# Side-chain requirements for a nanobody against an EthD family reductase

The site on this EthD family reductase from Gammaproteobacteria is a largely helical surface where charged and hydrophobic side chains lie close together. A binder has to cover the nonpolar groups while offering hydrogen bonds or countercharges to the polar groups it shields from water.

Target sequence: MKKLLVLYPRPVDEDGFLTYYREVHLPKALELPGLLSASYSVTNDEGAPFFVYFEAAFRNGPALERAMSSDVGIFLAGDIGNFSPKGAVTVVSDTDILKPLVVTPERLSAGDDNEL

Starting nanobody (VHH) sequence: EVQLLESGGGLVQPGGSLRLSCAASGFDFSFYAMSWVRQAPGKGPEWVSGISRITGEAYYADSVQGRFTISRDNSKNTLYLQMNSLRAEDTAVYYCARLKSGNPDLFRDLGNIDSRGQGTLVTVSS

The predicted pose of the binder on its target:
Amino acid sequence: MKKLLVLYPRPVDEDGFLTYYREVHLPKALELPGLLSASYSVTNDEGAPFFVYFEAAFRNGPALERAMSSDVGIFLAGDIGNFSPKGAVTVVSDTDILKPLVVTPERLSAGDDNEL
Amino acid sequence: EVQLLESGGGLVQPGGSLRLSCAASGFDFSFYAMSWVRQAPGKGPEWVSGISRITGEAYYADSVQGRFTISRDNSKNTLYLQMNSLRAEDTAVYYCARLKSGNPDLFRDLGNIDSRGQGTLVTVSS
């Protein structure tokens, strides 16, 4: 399994970053072809090396390369400057699963989109 | 201006080795998948090998699999082709090529080339 990690430095305007990221960037990221899973984490510790940690999983290297070469992938790469003026650090890694994520929904809600 | 400059070609005996280099300038090398294409005298161009931009994974034509190794050094903006166990049928002009799409399914498609160098001649002869 190949994992794409995108690490965002802390911006001056954290609320502006998160508003655009959640409302514009992340919904487009879910359109990536071959995307198996995706998640992001927002740090509360101002001493952390990054503000947002994004990760996406793909079956293999060719699947990741196809996704990043798609119109969606090209859009996402170019879109980073619209919310992260300091840019981002991108890492690609081989990933072994130690324990699969099992998420049981607490309840069903039409307004609960935090999973994006 | 996109520039691709191949070097390292020459005359070699069958079973010998050569290492080709391609110096890239005028664009961000790390953003592009790259390939080697060759053209033997009197023949059409033939895809030899390709390398992904993100993962660095390598792909080969059946005719060179196991004998040739493509690699890249993004810090030096340089593409390489290590050619071992050379045969007479490997005689060709070898071109470094920048690819339009990084999709590996398109690496073999010669229409996926947007730029190439002037080439370096490899002659394998006893």
């Amino acid at each position: 399994m190949k994992k794409l990690l995108v690490l965002y430095p802390r911006p001056v305007d954290e609320d502006g970053f998160l508003t655009y990221y959640r409302e514009v960037h992340l919904p487009k990221a879910l359109e990536l072809p071959g995307l198996l899973s995706a998640s992001y984490s927002v740090t509360n510790d101002e001493g952390a090396p990054f503000f947002v940690y994004f990760e996406a999983a793909f079956r293999n290297g060719p699947a990741l390369e196809r996704a990043m070469s798609s119109d969606v992938g090209i859009f996402l790469a170019g879109d980073i400057g619209n919310f992260s003026p300091k840019g981002a650090v991108t890492v690609v890694s081989d990933t072994d699963i130690l324990k699969p994520l099992v998420v049981t929904p607490e309840r069903l809600s039409a307004g609960d989109d935090n999973e994006l | 201006e996109v520039q691709l400059l191949e070097s390292g070609g020459g005359l070699v005996q069958p079973g010998g080795s050569l290492r080709l280099s391609c110096a890239a300038s005028g664009f961000d090398f790390s953003f592009y998948a790259m390939s080697w294409v060759r053209q033997a005298p009197g023949k059409g161009p033939e895809w030899v090998s390709g390398i992904s931009r993100i993962t660095g994974e390598a792909y080969y034509a059946d005719s060179v699999q196991g004998r040739f190794t493509i690699s890249r050094d993004n810090s030096k903006n340089t593409l390489y082709l290590q050619m071992n166990s050379l045969r007479a049928e490997d005689t060709a002009v070898y071109y470094c090529a920048r690819l339009k799409s990084g999709n590996p399914d398109l690496f073999r498609d010669l229409g996926n080339i947007d730029s190439r160098g002037q080439g370096t001649l490899v002659t394998v002869s006893s």

All structures and outcomes here come from computation, and none is measured experimentally. Numbering is sequential along each chain and follows no antibody scheme. Each trial makes substitutions in the nanobody and is compared with the best design so far.

## 1. E57T and N103W

In CDR2, E57 forms a salt bridge with target K2 and rests against target G61. In CDR3, N103 lies against target R66 and makes a backbone hydrogen bond to target S69. As a result of E57T and N103W, much of the predicted affinity is lost. The variant has no reliable binding geometry, and the starting design stays. Either the missing charge or the bulky indole could be responsible.

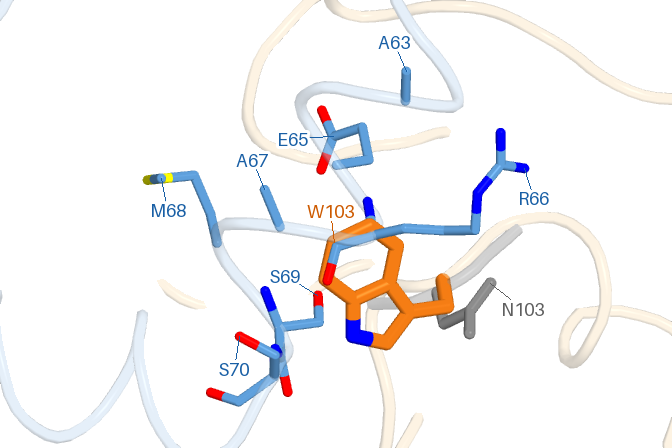
N103W laid onto the earlier pose near target E65, R66 and S69, with the old side chain gray, the new one orange and target residues blue. Only one of the repeated predictions is pictured each time, with dashes for its possible hydrogen bonds; a bond that most other predictions lack is treated as absent in the text.

## 2. R53Y

R53, in CDR2, hydrogen bonds to the backbone of target M68. Should R53Y be made, recognition of the target is expected to deteriorate sharply. The nanobody can no longer be placed with confidence, so R53 is kept. A rigid phenol probably cannot reach the backbone as the long, flexible arginine does.

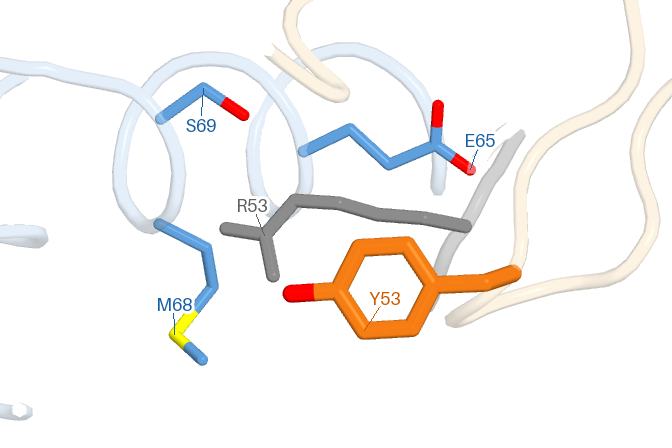
R53Y with target E65, M68 and S69.

## 3. S52D

S52, in CDR2, sits against target E65. S52D makes for a far worse predicted binder. No dependable complex emerges, and the substitution is dropped. Aspartate would put a larger, negative side chain beside the target's carboxylate, so repulsion and crowding are both plausible.

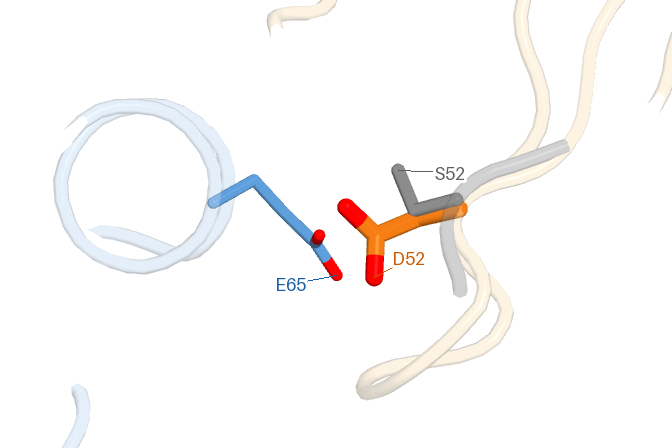
S52D laid onto the earlier pose beside target E65.

## 4. S52L and S101R

S52 contacts target E65, while S101 in CDR3 only grazes target S69. The predicted binding outcome for S52L with S101R, relative to the best design so far, is a large loss. The binding geometry is uncertain and neither is kept. Leucine may be too large for position 52, although its effect cannot be separated from that of arginine.

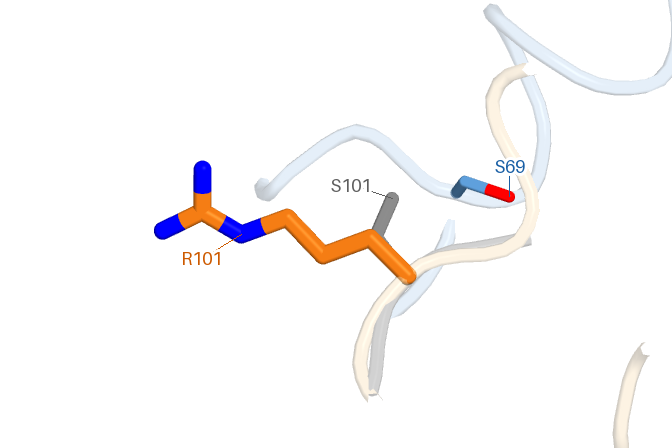
S101R laid onto the earlier pose beside target S69.

## 5. I54L

I54, in CDR2, nestles among target L64, E65, M68 and V92, and its backbone hydrogen bonds to that glutamate. As a result of I54L, considerable predicted affinity is gained, and this variant becomes the best design so far. L54 retains all these interactions except the one with target V92, so the contacts alone do not explain the gain. Leucine branches farther from the backbone and may fit the helix more comfortably.

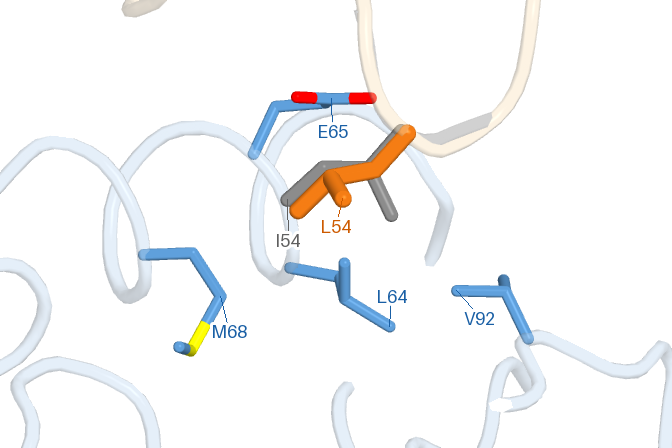
I54L with target L64, E65, M68 and V92.

## 6. Y59E

Y59, in CDR2, makes only marginal contact with target P62. With Y59E, recognition is predicted to deteriorate greatly, so tyrosine stays. E59 has no persistent contact with the target. The loss of so light a contact hardly accounts for the effect, and the tyrosine may also support the nanobody's own loops.

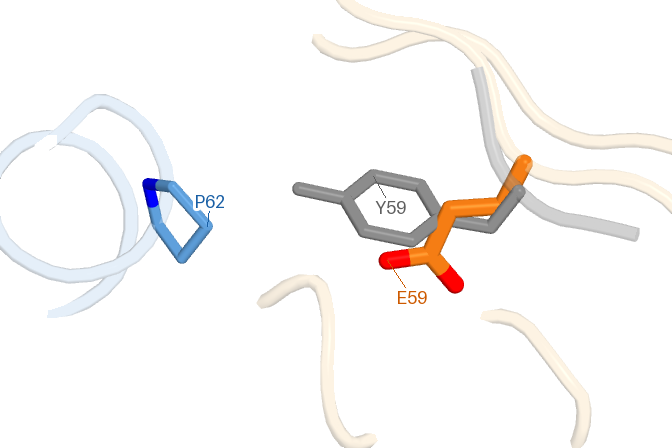
Y59E with target P62.

## 7. E57W and P104V

In the best design so far, E57 only brushes target K2, G61 and P62, while P104 in CDR3 rests on target P62 and E65. Together, E57W and P104V make for a much worse modelled binder. The variant lacks a well-defined placement and is discarded. Added bulk or lost charge at position 57 could contribute, as could removing proline's restraint on CDR3.

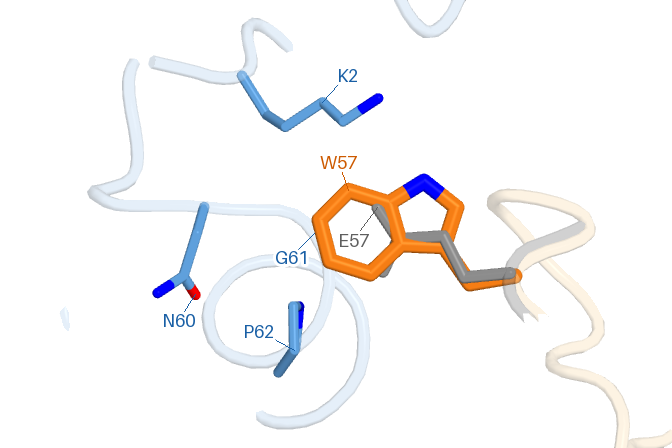
E57W laid onto the earlier pose near target K2, G61 and P62.

## 8. R53G and G102P

Here R53 lightly contacts target E65 and M68, and G102 in CDR3 makes a backbone hydrogen bond to target S69. The computed binding outcome for R53G with G102P is a heavy loss. New contacts cannot be assigned reliably, and neither substitution is kept. Glycine may loosen CDR2, while proline, which restricts the backbone and lacks an amide hydrogen, may disturb the bond to target S69.

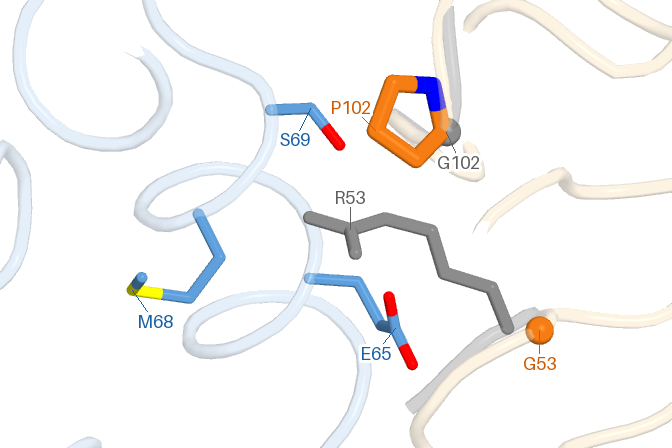
G102P and R53G laid onto the earlier pose near target E65, M68 and S69.

## 9. Y59F

Y59 sits at the edge of the interface, just reaching target P62. As a result of Y59F, predicted affinity is lost, and Y59 is retained. F59 makes no lasting target contact, although nanobody E57 now leans on target P62. The penalty is smaller than for Y59E, suggesting that both the ring and the hydroxyl are useful.

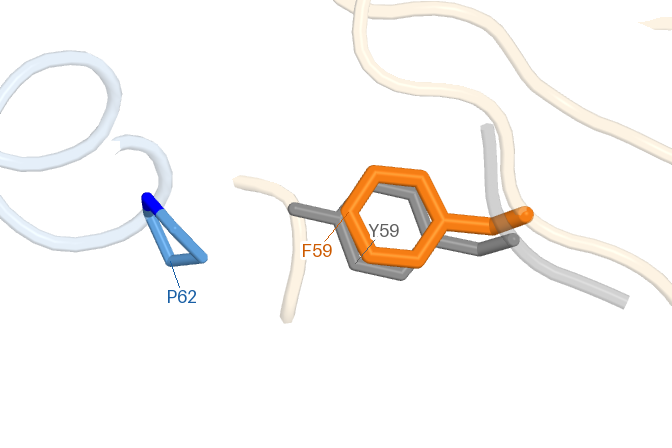
Y59F with target P62.

## 10. D28T and S52A

D28, in CDR1, has no stable contact with the target, whereas S52 lies against target E65. Should D28T and S52A be made, recognition is expected to improve, and both are carried forward. T28 remains outside the interface, and A52 still contacts target E65. A preference for a small residue at position 52 would fit the aspartate and leucine variants too, but neither substitution is tested alone.

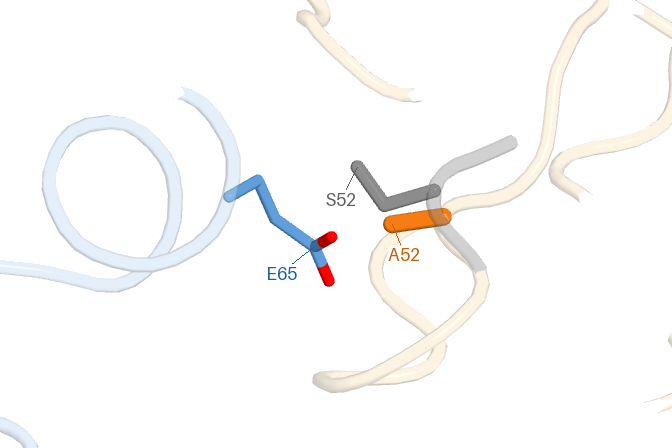
S52A with target E65.

## 11. R53S

In the best design so far, R53 hydrogen bonds to the backbone of target M68. R53S makes for a far weaker predicted binder. No trustworthy pose is found, and arginine stays. Serine is probably too short to make the bond. Together with R53Y, this suggests that a hydroxyl is no substitute for the guanidinium on its flexible arm.

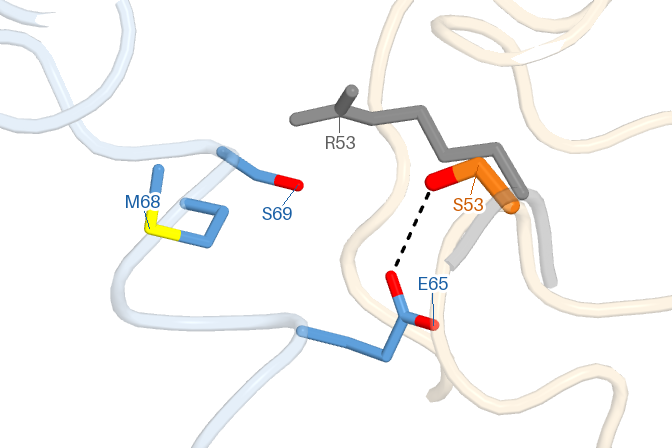
R53S with target E65, M68 and S69.

## 12. L54V

L54 contacts target L64, E65 and M68, with a backbone hydrogen bond to the glutamate. The predicted binding outcome for L54V is a loss, so leucine remains. V54 has the same partners and the same bond, which points to a subtler difference in fit. Valine and isoleucine both branch at the β-carbon, a shape that may suit this surface less well.

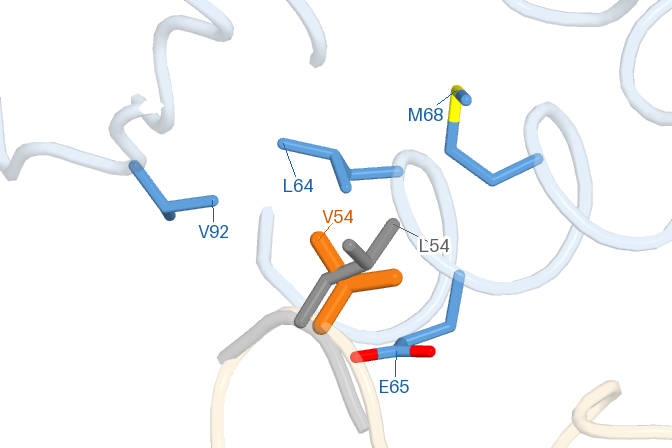
L54V with target L64, E65, M68 and V92.

## 13. F31D and G56L

F31, in CDR1, makes no consistent target contact, and G56, in CDR2, only skims target E65. As a result of F31D and G56L, predicted affinity is gained, and both join the best design so far. D31 likewise has no stable contact and L56 remains marginal, so the contacts leave the gain unexplained. Either substitution might act through loop conformation.

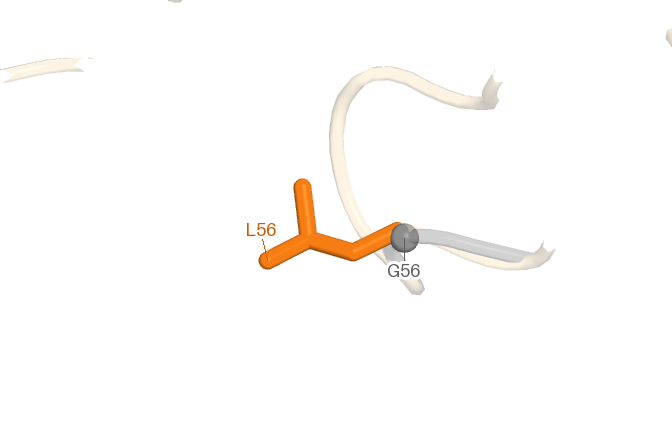
G56L, with no target residue close enough to be drawn.

## 14. L54K and N103Y

L54 covers target L64, E65 and M68, while N103 meets target R66 and bonds through its backbone to target S69. With L54K and N103Y, modelled recognition deteriorates severely. The complex is poorly defined and the pair is dropped. Lysine would bring a charge onto a partly hydrophobic patch, and tyrosine may crowd the helix.

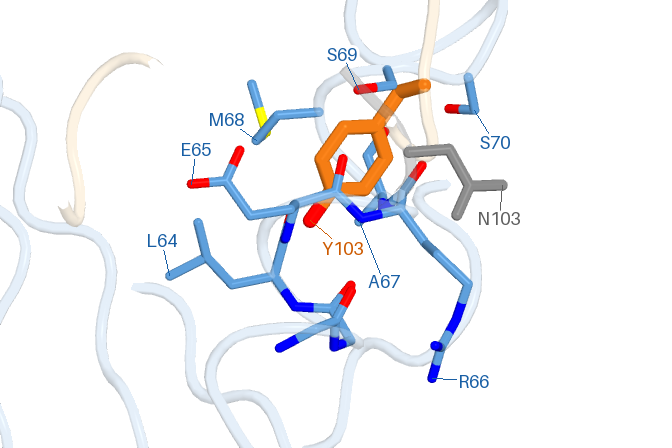
N103Y laid onto the earlier pose near target E65, R66 and S69.

## 15. R53W and E57D

R53 bonds to the backbone of target M68, and E57 forms a salt bridge with target K2. R53W and E57D make for a much poorer predicted binder and are not kept. W53 lies on target M68 and hydrogen bonds to target E65, but D57 only grazes target G61 and P62, and nanobody L54 loses its packing against target E65. Aspartate appears too short for the salt bridge, and the indole's new contacts seemingly do not offset the combined losses.

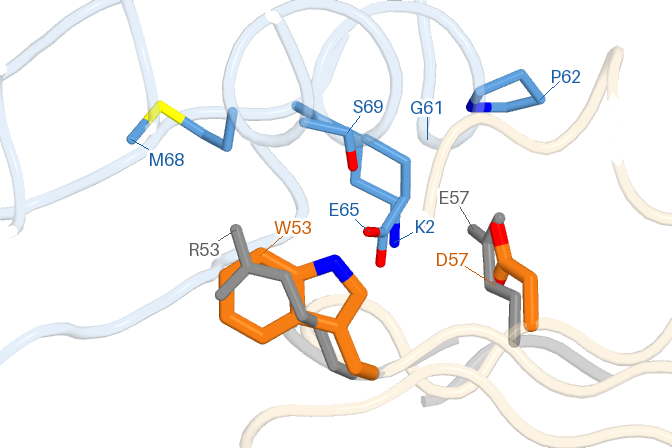
R53W and E57D with target K2, G61, P62, E65 and M68.

## 16. L54R and N103K

L54 sits on target L64, E65 and M68, and N103 engages target R66 and S69. The computed binding outcome for L54R with N103K is a large loss. No credible placement results, and neither is retained. Arginine may be costly to bury at position 54, and target R66 could repel the lysine.

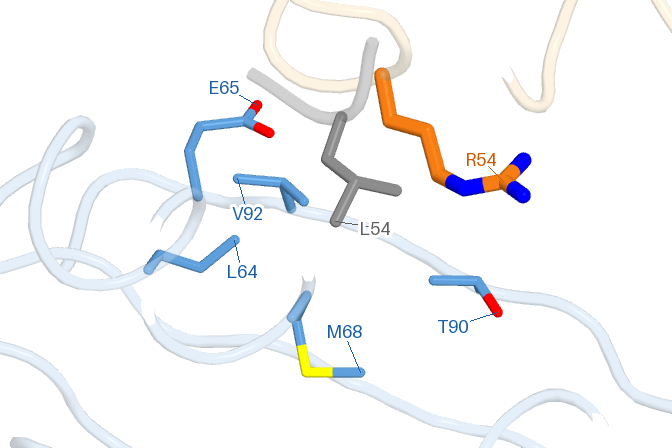
L54R laid onto the earlier pose near target L64, E65, M68 and V92.

## The resulting design and the preferences of the site

The best design overall is that of trial 13. It carries D28T, F31D, S52A, I54L and G56L, has a confidently modelled interface, and is predicted to bind far better than the start.

Final sequence: EVQLLESGGGLVQPGGSLRLSCAASGFTFSDYAMSWVRQAPGKGPEWVSGIARLTLEAYYADSVQGRFTISRDNSKNTLYLQMNSLRAEDTAVYYCARLKSGNPDLFRDLGNIDSRGQGTLVTVSS

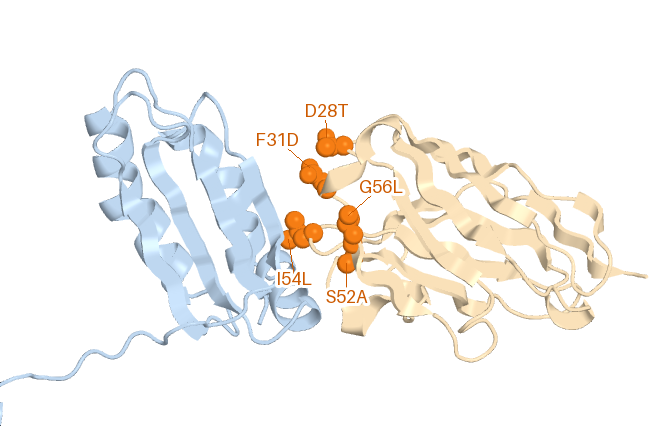
The whole final complex, with the target pale blue, the nanobody pale orange and side chains that differ from the start as orange spheres.

In the model, CDR2 and CDR3 carry the interface. Nanobody A52, L54, T55 and P104 surround target E65, with L54 and T55 supplying hydrogen bonds. Nanobody E57 and D105 pair with target K2 and R66, respectively, and the backbones of G102 and N103 bond to target S69. T55 and D105 are never varied, so their roles rest on the structure alone.

The predictions favor a small residue at nanobody position 52, arginine at 53, leucine over β-branched residues at 54, and tyrosine at 59. They disfavor an acidic residue at 52 or 59. Less firmly, because the evidence comes from paired substitutions, they favor keeping E57, G102, N103 and P104, and avoiding bulk at 52, positive charge at 54, and aromatic or basic side chains at 103.